The binder covers a patch on precorrin-2 C(20)-methyltransferase, a bacterial enzyme. Most of the patch is one face of a helix, where small and hydrophobic side chains lie among a few polar ones. A strand borders it, along with loops bearing an arginine, a tryptophan and a glutamine.

Target sequence: MATVYAVGVGPGDPELITRKAERILRRADVILAPVSNPSEASVALDTIREFINEERQTIIIHQFPMTSDKSRLIPAWQEAATIIAGHALTGREVAFITIGDPLFYSTFIYLLRLLREQWPQIPIEIIPGISSINAAAAQATITLAESEEKMAVIPATAGIGQIAAALAQFETVVLLKVRPRYADILELLCRTGRTDSVVFVERVGSPRQKVLTLFSDMEAHSPDYLSLMIIKQPAALKN

The starting design is a 72-residue minibinder that meets this surface with its second and third helices: DDDDDDDDDDSDFSEDERQVLEFIMGILEEYRNNGYLSELMRQALADMLERLRDNNPRLYRRVIRRMRRRMR

Computed backbone of the complex, before any changes:
């Protein structure tokens, strides 16, 4: 029986793939790439195209619906886990690829649970990747945390109340998936005096990357679903 | 053409081989109960069977005999 690899491929730039990830991707018999929409290209797969050989490796593109409806999600997770397990049980090394890191807000977290519950004998190895948060901070040249500062990472779907509470408690708040609440978040930043201490980044590491550091540019912009904000405590509140 | 080998005695196989057999039979039971396998599941099953045929013909023959019996 073969090993299942969960491979973080970083945020989108092939130069941000680790040497270990590249070695595993070149060797794997099967590569499973997630997509949310079958009509869209997989960003993770595009990142690794120069490292793989589609004539020798089996490439599987698996849809995972972008929904909170578990009646749709659970069958997709179970199918992917079953496909992964079947290849591993018959001696094929499988690499599940993900943008960023496999243990950080990724679909693999749900597959990991199923694989461990149903096929605990299958060895699983996690290959870490550069999170979009680290890449976004680098592109905007903004610090994430220093000294005794605390940082929160929150999906914007948690709601404006929880976002506001985090802004009051943590020196750095990173908001993920800001598109559905974008206008409400901008209004909150105005209300809390944070318009000069926020950066917006979308599609970090790709040719379509945008980095917005001026609040007026954020107000004029319509965000992509692969978007985040890094919000710092304003200097007036640190004292 | 069904053969008369209907014995479910799996004690002749290793634990790993029994896990593969159980895995494949589970997919087929789901298909039988639901009347449907996705294209991805069909491809995965085909790939598994091809590998068994090449690498473990004895297990492959047991799987094929059970498939023929269970699918009737």
């Amino acid at each position: 029986m073969a090993t299942v690899y969960a491979v973080g491929v970083g945020p989108g730039d092939p130069e941000l793939i680790t040497r270990k990830a590249e070695r595993i991707l070149r060797r794997a018999d099967v590569i499973l790439a997630p997509v949310s929409n079958p009509s869209e290209a997989s960003v993770a797969l595009d990142t690794i195209r120069e490292f793989i050989n589609e004539e020798r490796q089996t490439i599987i593109i698996h849809q995972f619906p972008m929904t909170s409806d578990k009646s749709r999600l659970i069958p997709a997770w179970q199918e992917a886990a079953t496909i992964i397990a079947g290849h591993a049980l018959t001696g094929r090394e499988v690499a599940f690829i993900t943008i960023g890191d496999p243990l950080f807000y990724s679909t693999f977290i749900y597959l990991l649970r199923l694989l461990r519950e149903q096929w605990p004998q299958i060895p699983i190895e996690i290959i870490p990747g550069i999170s979009s948060i680290n890449a976004a901070a680098a592109q905007a040249t903004i610090t994430l945390a220093e000294s005794e500062e605390k940082m929160a990472v929150i999906p914007a779907t948690a709601g404006i109340g929880q976002i506001a509470a985090a802004l009051a408690q943590f020196e750095t708040v990173v908001l993920l998936k800001v598109r559905p609440r974008y206008a409400d978040i901008l209004e909150l930043l105005c209300r809390t005096g944070r318009t000069d201490s926020v950066v917006f980044v979308e599609r970090v590491g790709s040719p379509r990357q945008k980095v917005l550091t001026l609040f007026s540019d954020m107000e004029a912009h319509s965000p992509d679903y692969l978007s985040l904000m890094i919000i710092k405590q304003p200097a007036a509140l640190k004292n | 053409d069904d053969d008369d080998d209907d014995d479910d005695d799996d004690s002749d196989f290793s634990e790993d081989e029994r896990q593969v057999l159980e895995f494949i039979m589970g997919i087929l039971e789901e298909y039988r109960n639901n009347g449907y396998l996705s294209e991805l599941m069909r491809q995965a099953l085909a790939d598994m069977l091809e590998r068994l045929r090449d690498n473990n013909p004895r297990l492959y023959r047991r799987v094929i005999r059970r498939m023929r019996r269970r699918m009737r």

All structures and effects here come from computation, not experiment. Each round makes one or more swaps in the reference, the best design so far.

## Round 1: position 23

What does F23→W do in the binder's second helix? It is predicted to improve binding. Phenylalanine rests against the target's T82, A85, G86, L89 and W119. Tryptophan keeps those contacts, and its ring NH adds a hydrogen bond to the T82 backbone. Small A85 and G86 probably leave room for the broader ring. Although the binder's A44, D47 and R51 lose contacts, this becomes the reference.

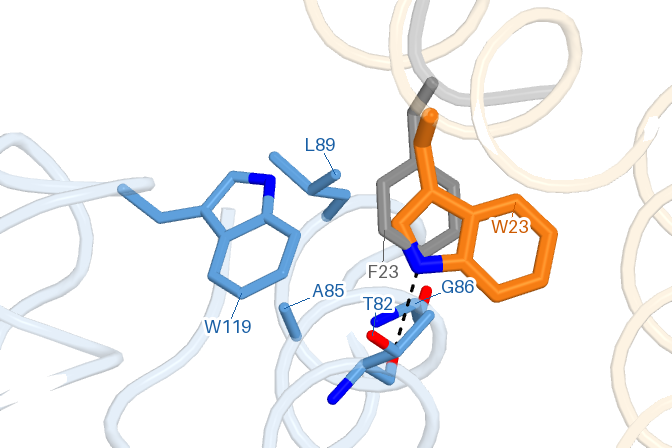
F23→W beside the target's T82, A85, G86, L89 and W119, with the old side chain gray, the new one orange and target residues blue. These views use one predicted model apiece and draw its polar contacts as dashes; the text follows the consensus of the predictions, so the two can differ.

## Round 2: position 40

How does L40→N fare in the third helix? It ranks about level with the reference. Leucine's packing against the target's H62 gives way to a hydrogen bond with the backbone of target I61, while binder R51 regains its bond to target T90. The gains and losses seem to cancel, and L40 stays.

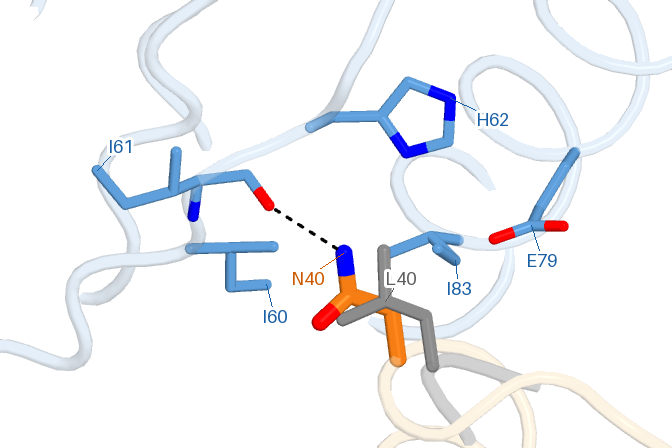
L40→N near the target's I60, I61 and H62.

## Round 3: position 27

What follows from I27→K in the second helix? The design is far less likely to bind, by the model. Isoleucine lies against the target's T82, but the lysine variant cannot be placed reliably, so its contacts are unknown. A charge may be costly in this sheltered spot, or may disturb the binder's fold.

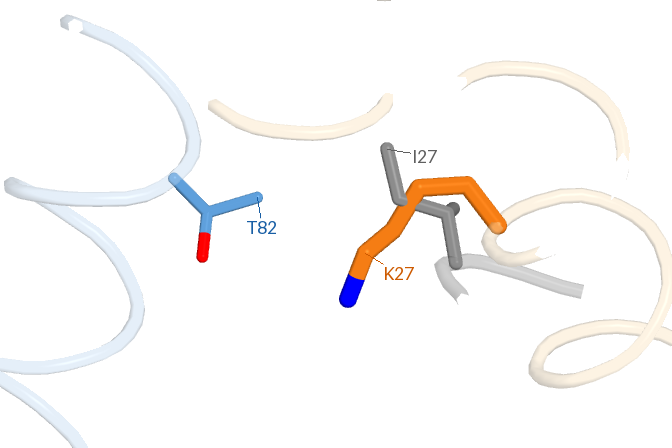
I27→K beside the target's T82.

## Round 4: positions 20, 38, 40 and 51

What comes of V20→L + S38→R + L40→F + R51→L? The variant ranks far lower, with no trustworthy binding arrangement. In the reference, the loop residue S38 hydrogen-bonds to target E79, L40 meets target H62, V20 grazes target L89 and R51 lies against target R92. Three swaps add bulk, so crowding is plausible, but none can be singled out.

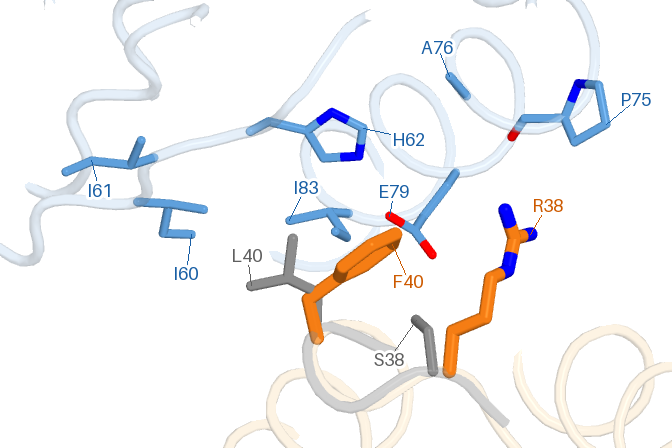
L40→F and S38→R, laid onto the earlier design's pose, near the target's H62, E79 and I83.

## Round 5: position 19

Does Q19→H matter in the second helix? Predicted binding hardly changes. Glutamine touches the target's L89, and histidine keeps that contact while packing against and hydrogen-bonding to target Q121. The added contacts bring no clear benefit, so Q19 remains.

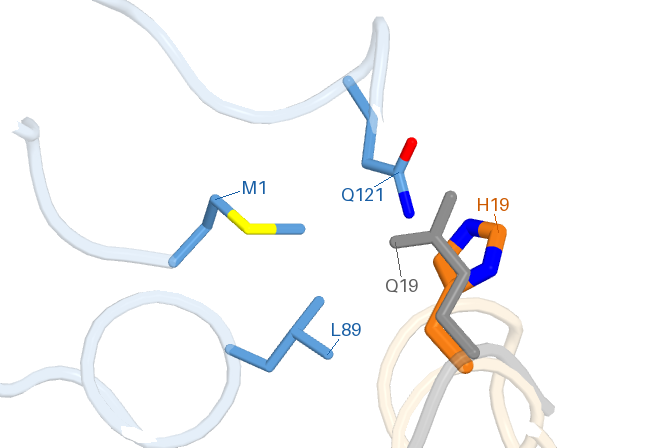
Q19→H near the target's L89 and Q121.

## Round 6: position 48

What is the effect of M48→T in the third helix? The ranking holds steady. Methionine covers the target's G86 and T90, which the shorter threonine only brushes. Perhaps in compensation, binder V20 reaches target T90, A44 returns to target I83, and R51 bonds to the T90 backbone. The reference is unchanged.

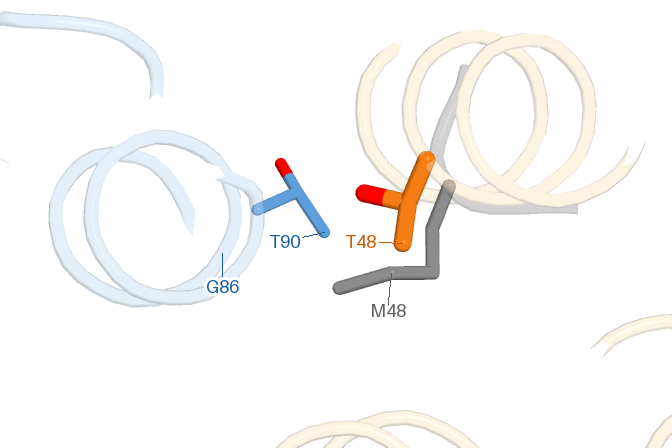
M48→T facing the target's G86 and T90.

## Round 7: position 48 again

And what about M48→V? This swap is predicted to stabilize the complex and is carried forward. Valine retains methionine's contacts with target G86 and T90, while binder V20, A44 and D47 gain contacts with target T90, I83 and H87, respectively.

A short side chain may let the helices settle closer. Threonine is similar in shape but brought no gain, which suggests that this spot prefers valine's methyl group to a hydroxyl.

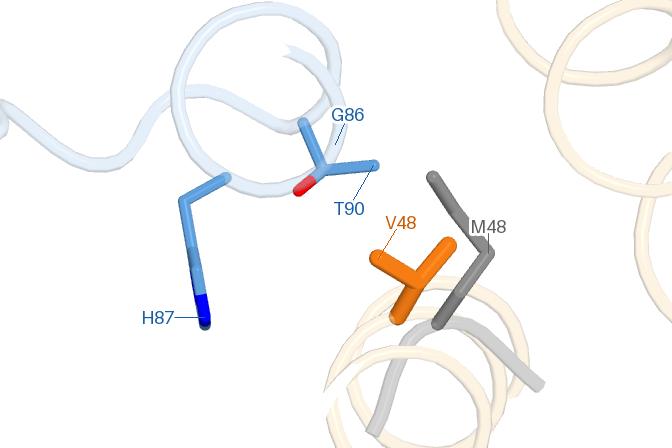
M48→V facing the target's G86, H87 and T90.

## Round 8: position 52

Where does L52→N, further along the third helix, leave the design? It ranks lower. Both side chains only skim the target's T90, and binder L40 even gains a contact with target I60, so the interface does not explain the drop. Leucine may support the binder's own packing, and it stays.

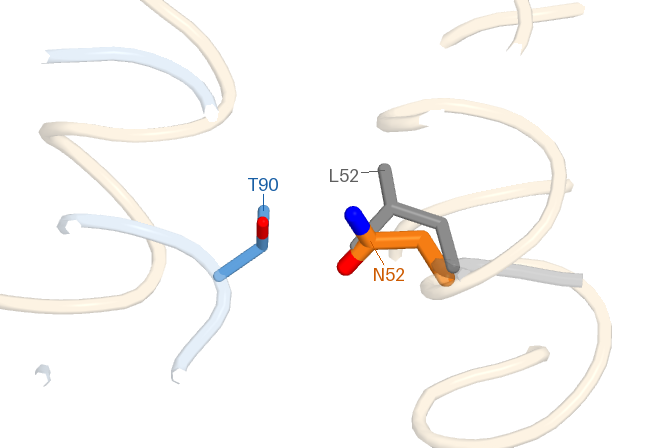
L52→N near the target's T90.

## Round 9: positions 19, 40, 44 and 51

How does the model judge Q19→G + L40→M + A44→N + R51→Y? It predicts severely impaired binding. Glycine gives up glutamine's packing on target L89 and its current hydrogen bond to target Q121, and binder D47 leaves target H87. Yet M40 extends to target E79 and I83, N44 still meets I83, Y51 keeps the bond to target T90, and binder D16 gains one to target M1.

Glycine may weaken the helix, or asparagine may suit hydrophobic I83 poorly, but the round cannot separate these ideas.

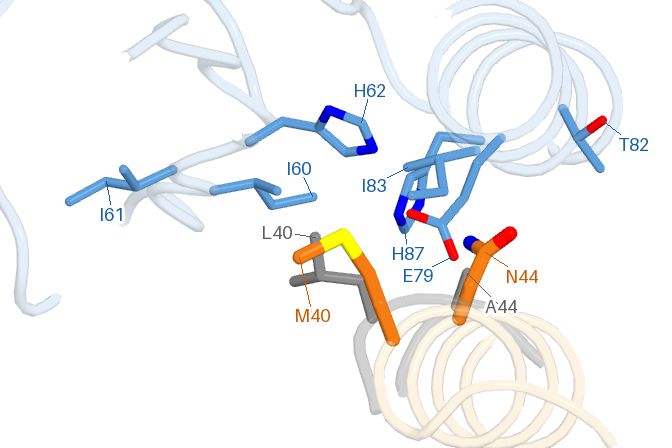
L40→M and A44→N near the target's H62, E79 and I83.

## Round 10: position 51

What happens with R51→I in the third helix? The design is about as likely to bind as before, by the model. Isoleucine still packs against target T90 and R92. It removes a positive charge next to R92 but forfeits the hydrogen bond to the T90 backbone, possibly an even trade. R51 is kept.

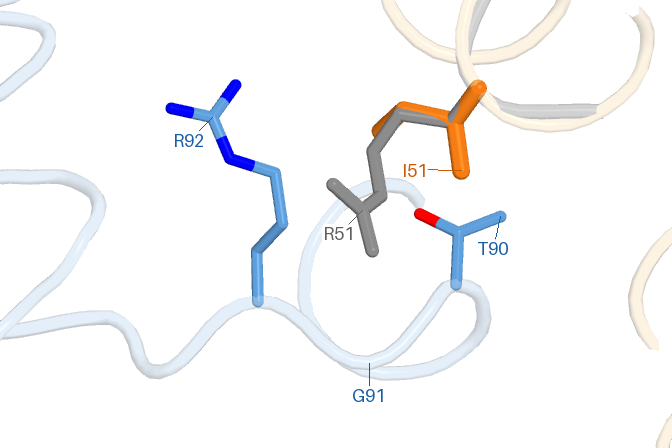
R51→I beside the target's T90 and R92.

## Round 11: positions 20, 27, 41 and 47

What does V20→T + I27→M + M41→I + D47→E bring? The set is predicted to destabilize the complex. T20 loosens valine's hold on target L89 and T90, and I41 lacks methionine's contact with target I83, which binder L40 picks up. M27 still meets target T82. E47 stays on target H87 and adds a salt bridge to target R92, but that does not rescue the combination. Lost hydrophobic packing at position 20 is one possible cause.

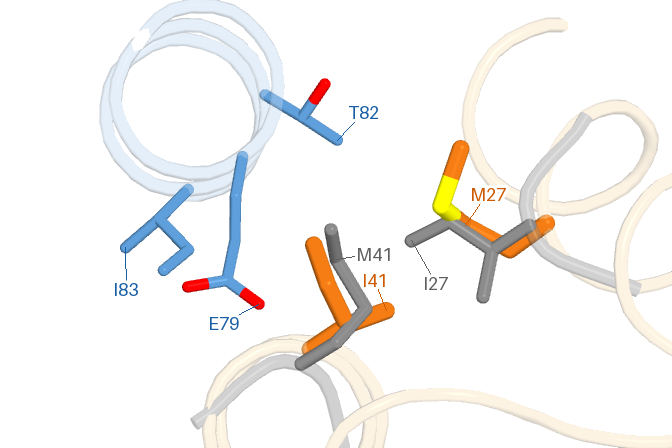
M41→I and I27→M near the target's E79, T82 and I83.

## Round 12: position 16

Does D16→A in the second helix make a difference? The ranking is essentially unchanged. Aspartate only grazes the target's M1, and alanine has no lasting contact, so there seems little to lose at this edge. D16 stays.

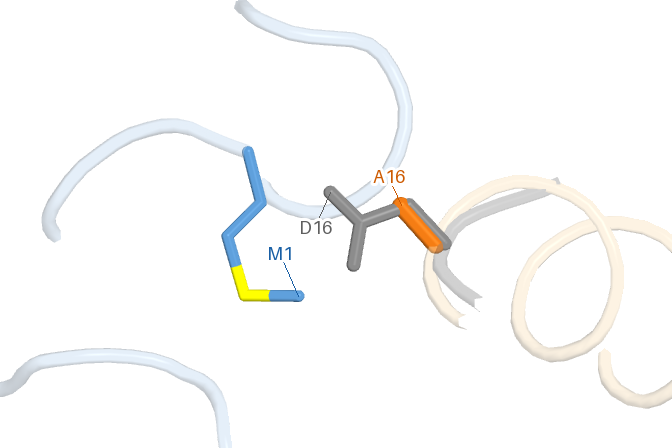
D16→A near the target's M1.

## Round 13: positions 20, 41, 51 and 52

What is the result of V20→Y + M41→F + R51→Y + L52→I? The variant is much less likely to bind, by the model. Y20 bonds to the backbone of target L89 but leaves target T90. F41 keeps methionine's partners, Y51 loses the T90 hydrogen bond and the contact with target R92, and I52 drifts off the target.

Binder L40, A44 and D47 also lose their contacts. The new rings may prop the third helix away, though no single swap can be blamed.

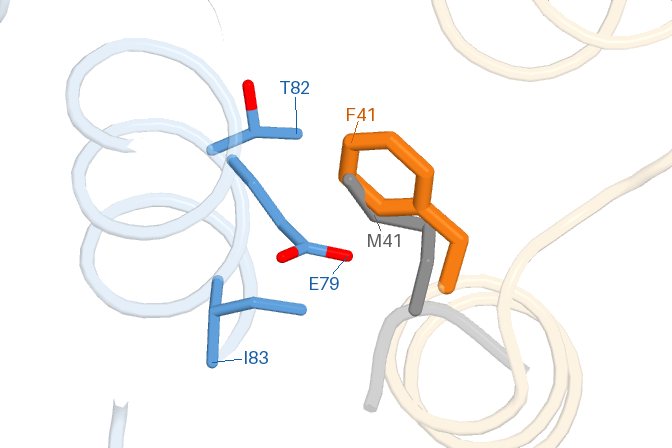
M41→F beside the target's E79, T82 and I83.

## Round 14: positions 19, 41, 51 and 63

How does Q19→L + M41→L + R51→T + V63→A compare? It ranks higher and becomes the reference. L19 trades the hydrogen bond to target Q121 for packing against it, and still meets target L89. L41 keeps target E79 and T82 but leaves I83. T51 only brushes target T90 and R92, shedding both arginine's hydrogen bond and its unfavorable charge. Position 63, in the fourth helix, has no steady target contact either way, and binder I27 eases off target T82.

Hydrophobic cover for L89 and relief of repulsion may both help, but the credit belongs to the set.

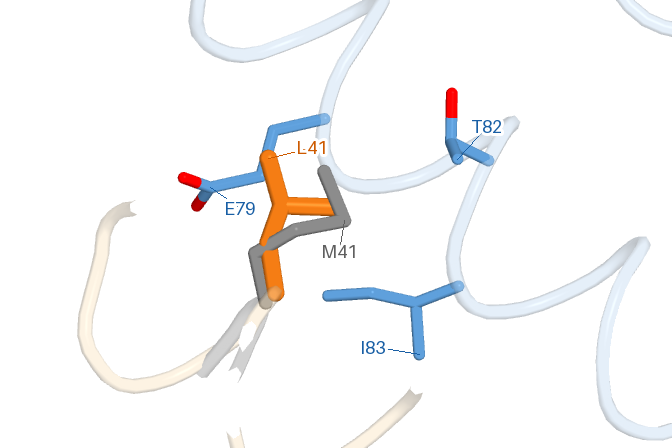
M41→L beside the target's E79, T82 and I83.

## Round 15: positions 8, 16, 27 and 51

What changes with D8→R + D16→E + I27→V + T51→I? Predicted binding stays much the same. The longer E16 bonds to the backbone of target M1, and I51 packs more fully than threonine on target T90 and R92. V27, like isoleucine, only skims target T82, and position 8 remains away from the interface. Binder L40 gains target I60, while L41 loses target E79. With no net gain, the set is dropped.

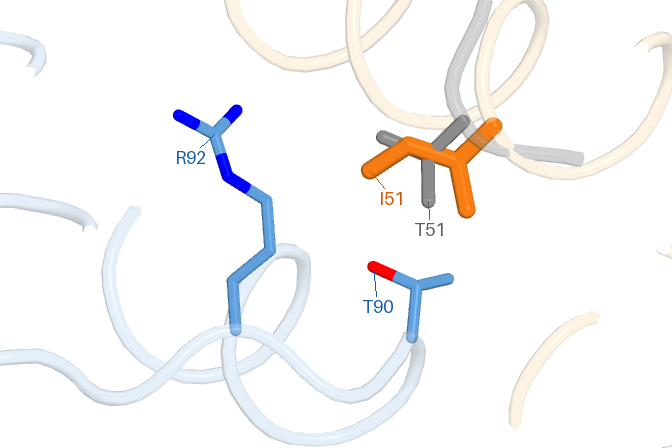
T51→I beside the target's T90 and R92.

## Round 16: position 52 again

What does L52→F do? It is predicted to impair binding. Phenylalanine reaches target T90 better than leucine does, and binder I27 regains target T82, but binder V48 loses T90. The ring may displace a more useful contact. Since asparagine also ranked lower, leucine's size and hydrophobicity probably both matter, and it stays.

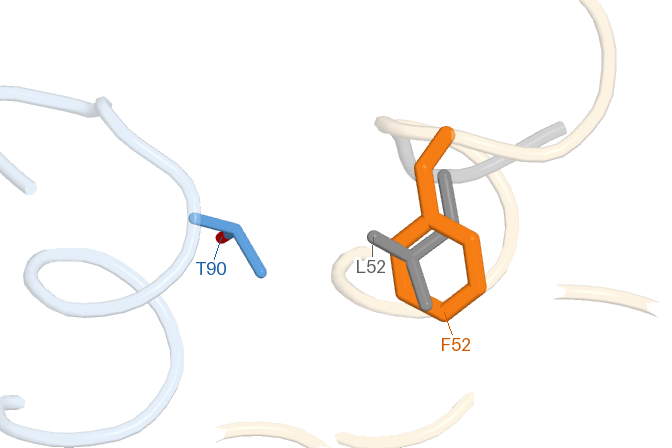
L52→F near the target's T90.

## Round 17: position 9

Does D9→G, in an early binder loop, shift the outcome? The variant ranks alongside the reference. Neither residue has a steady contact with the target, which fits the lack of effect. D9 remains.

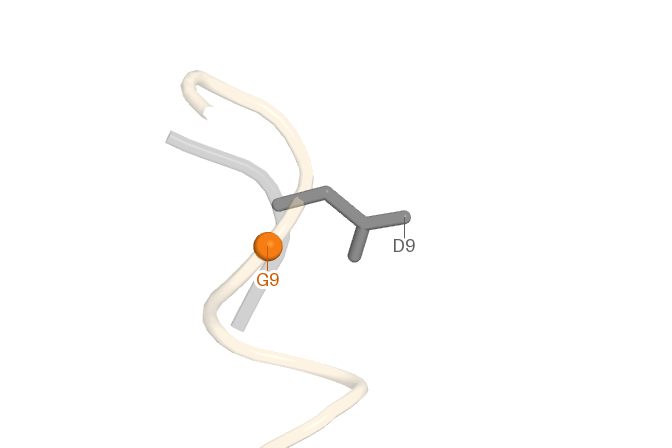
D9→G, with no target residue close enough to be drawn.

## Round 18: position 40 again

How does L40→N fare in the present reference? Again, predicted binding is about the same. Leucine now lies against both H62 and I83 of the target, and asparagine exchanges these contacts for the hydrogen bond to the I61 backbone. Either way of meeting the target's strand seems workable, and L40 is kept.

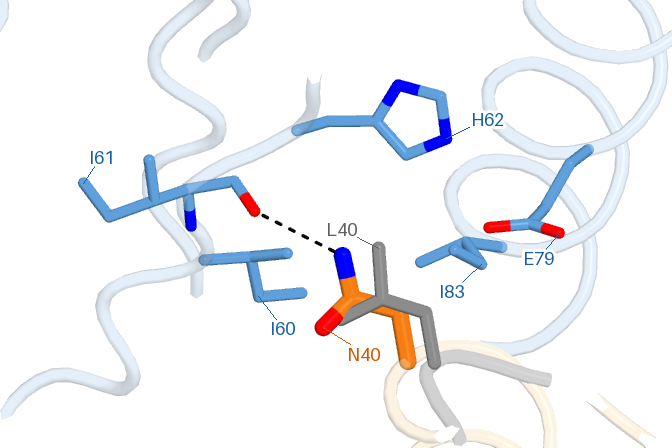
L40→N near the target's I61, H62 and I83.

## What the target wants

The best design is the one from round 14, carrying Q19→L + F23→W + M41→L + M48→V + R51→T + V63→A. It ranks far higher than the start, and its interface is predicted with confidence.

Final sequence: DDDDDDDDDDSDFSEDERLVLEWIMGILEEYRNNGYLSELLRQALADVLETLRDNNPRLYRRAIRRMRRRMR

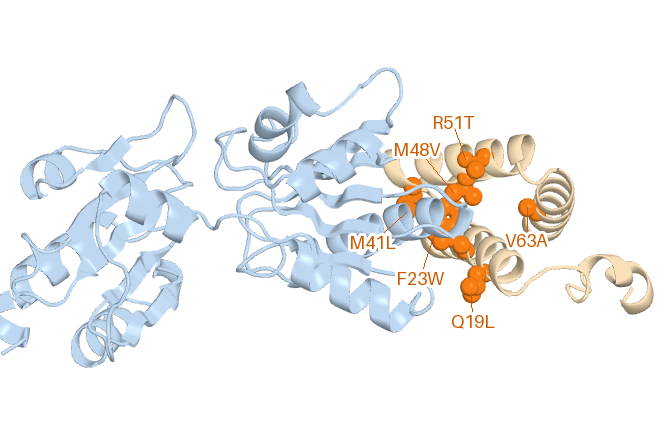
The final complex, with the target pale blue, the binder pale orange and side chains that differ from the start as orange spheres.

The predictions favor close, largely hydrophobic packing along the target's helix. The clearest preferences are tryptophan at binder position 23, spanning target A85 and G86 and bonding to the T82 backbone, and compact valine at 48, against target G86 and T90.

Around them, binder L19 and V20 cover target L89, L41 meets target E79 and T82, and A44 faces target I83. Binder S38 hydrogen-bonds to target E79, and D47 rests on target H87. These residues belong to the best design, though their individual value is not isolated. Position 40 accepts leucine or asparagine, and 51 can do without a positive charge near target R92.

The predictions argue against lysine at binder position 27, asparagine or phenylalanine in place of L52, and several bulky replacements at once. Added hydrogen bonds or a salt bridge at the rim do not by themselves guarantee better predicted binding.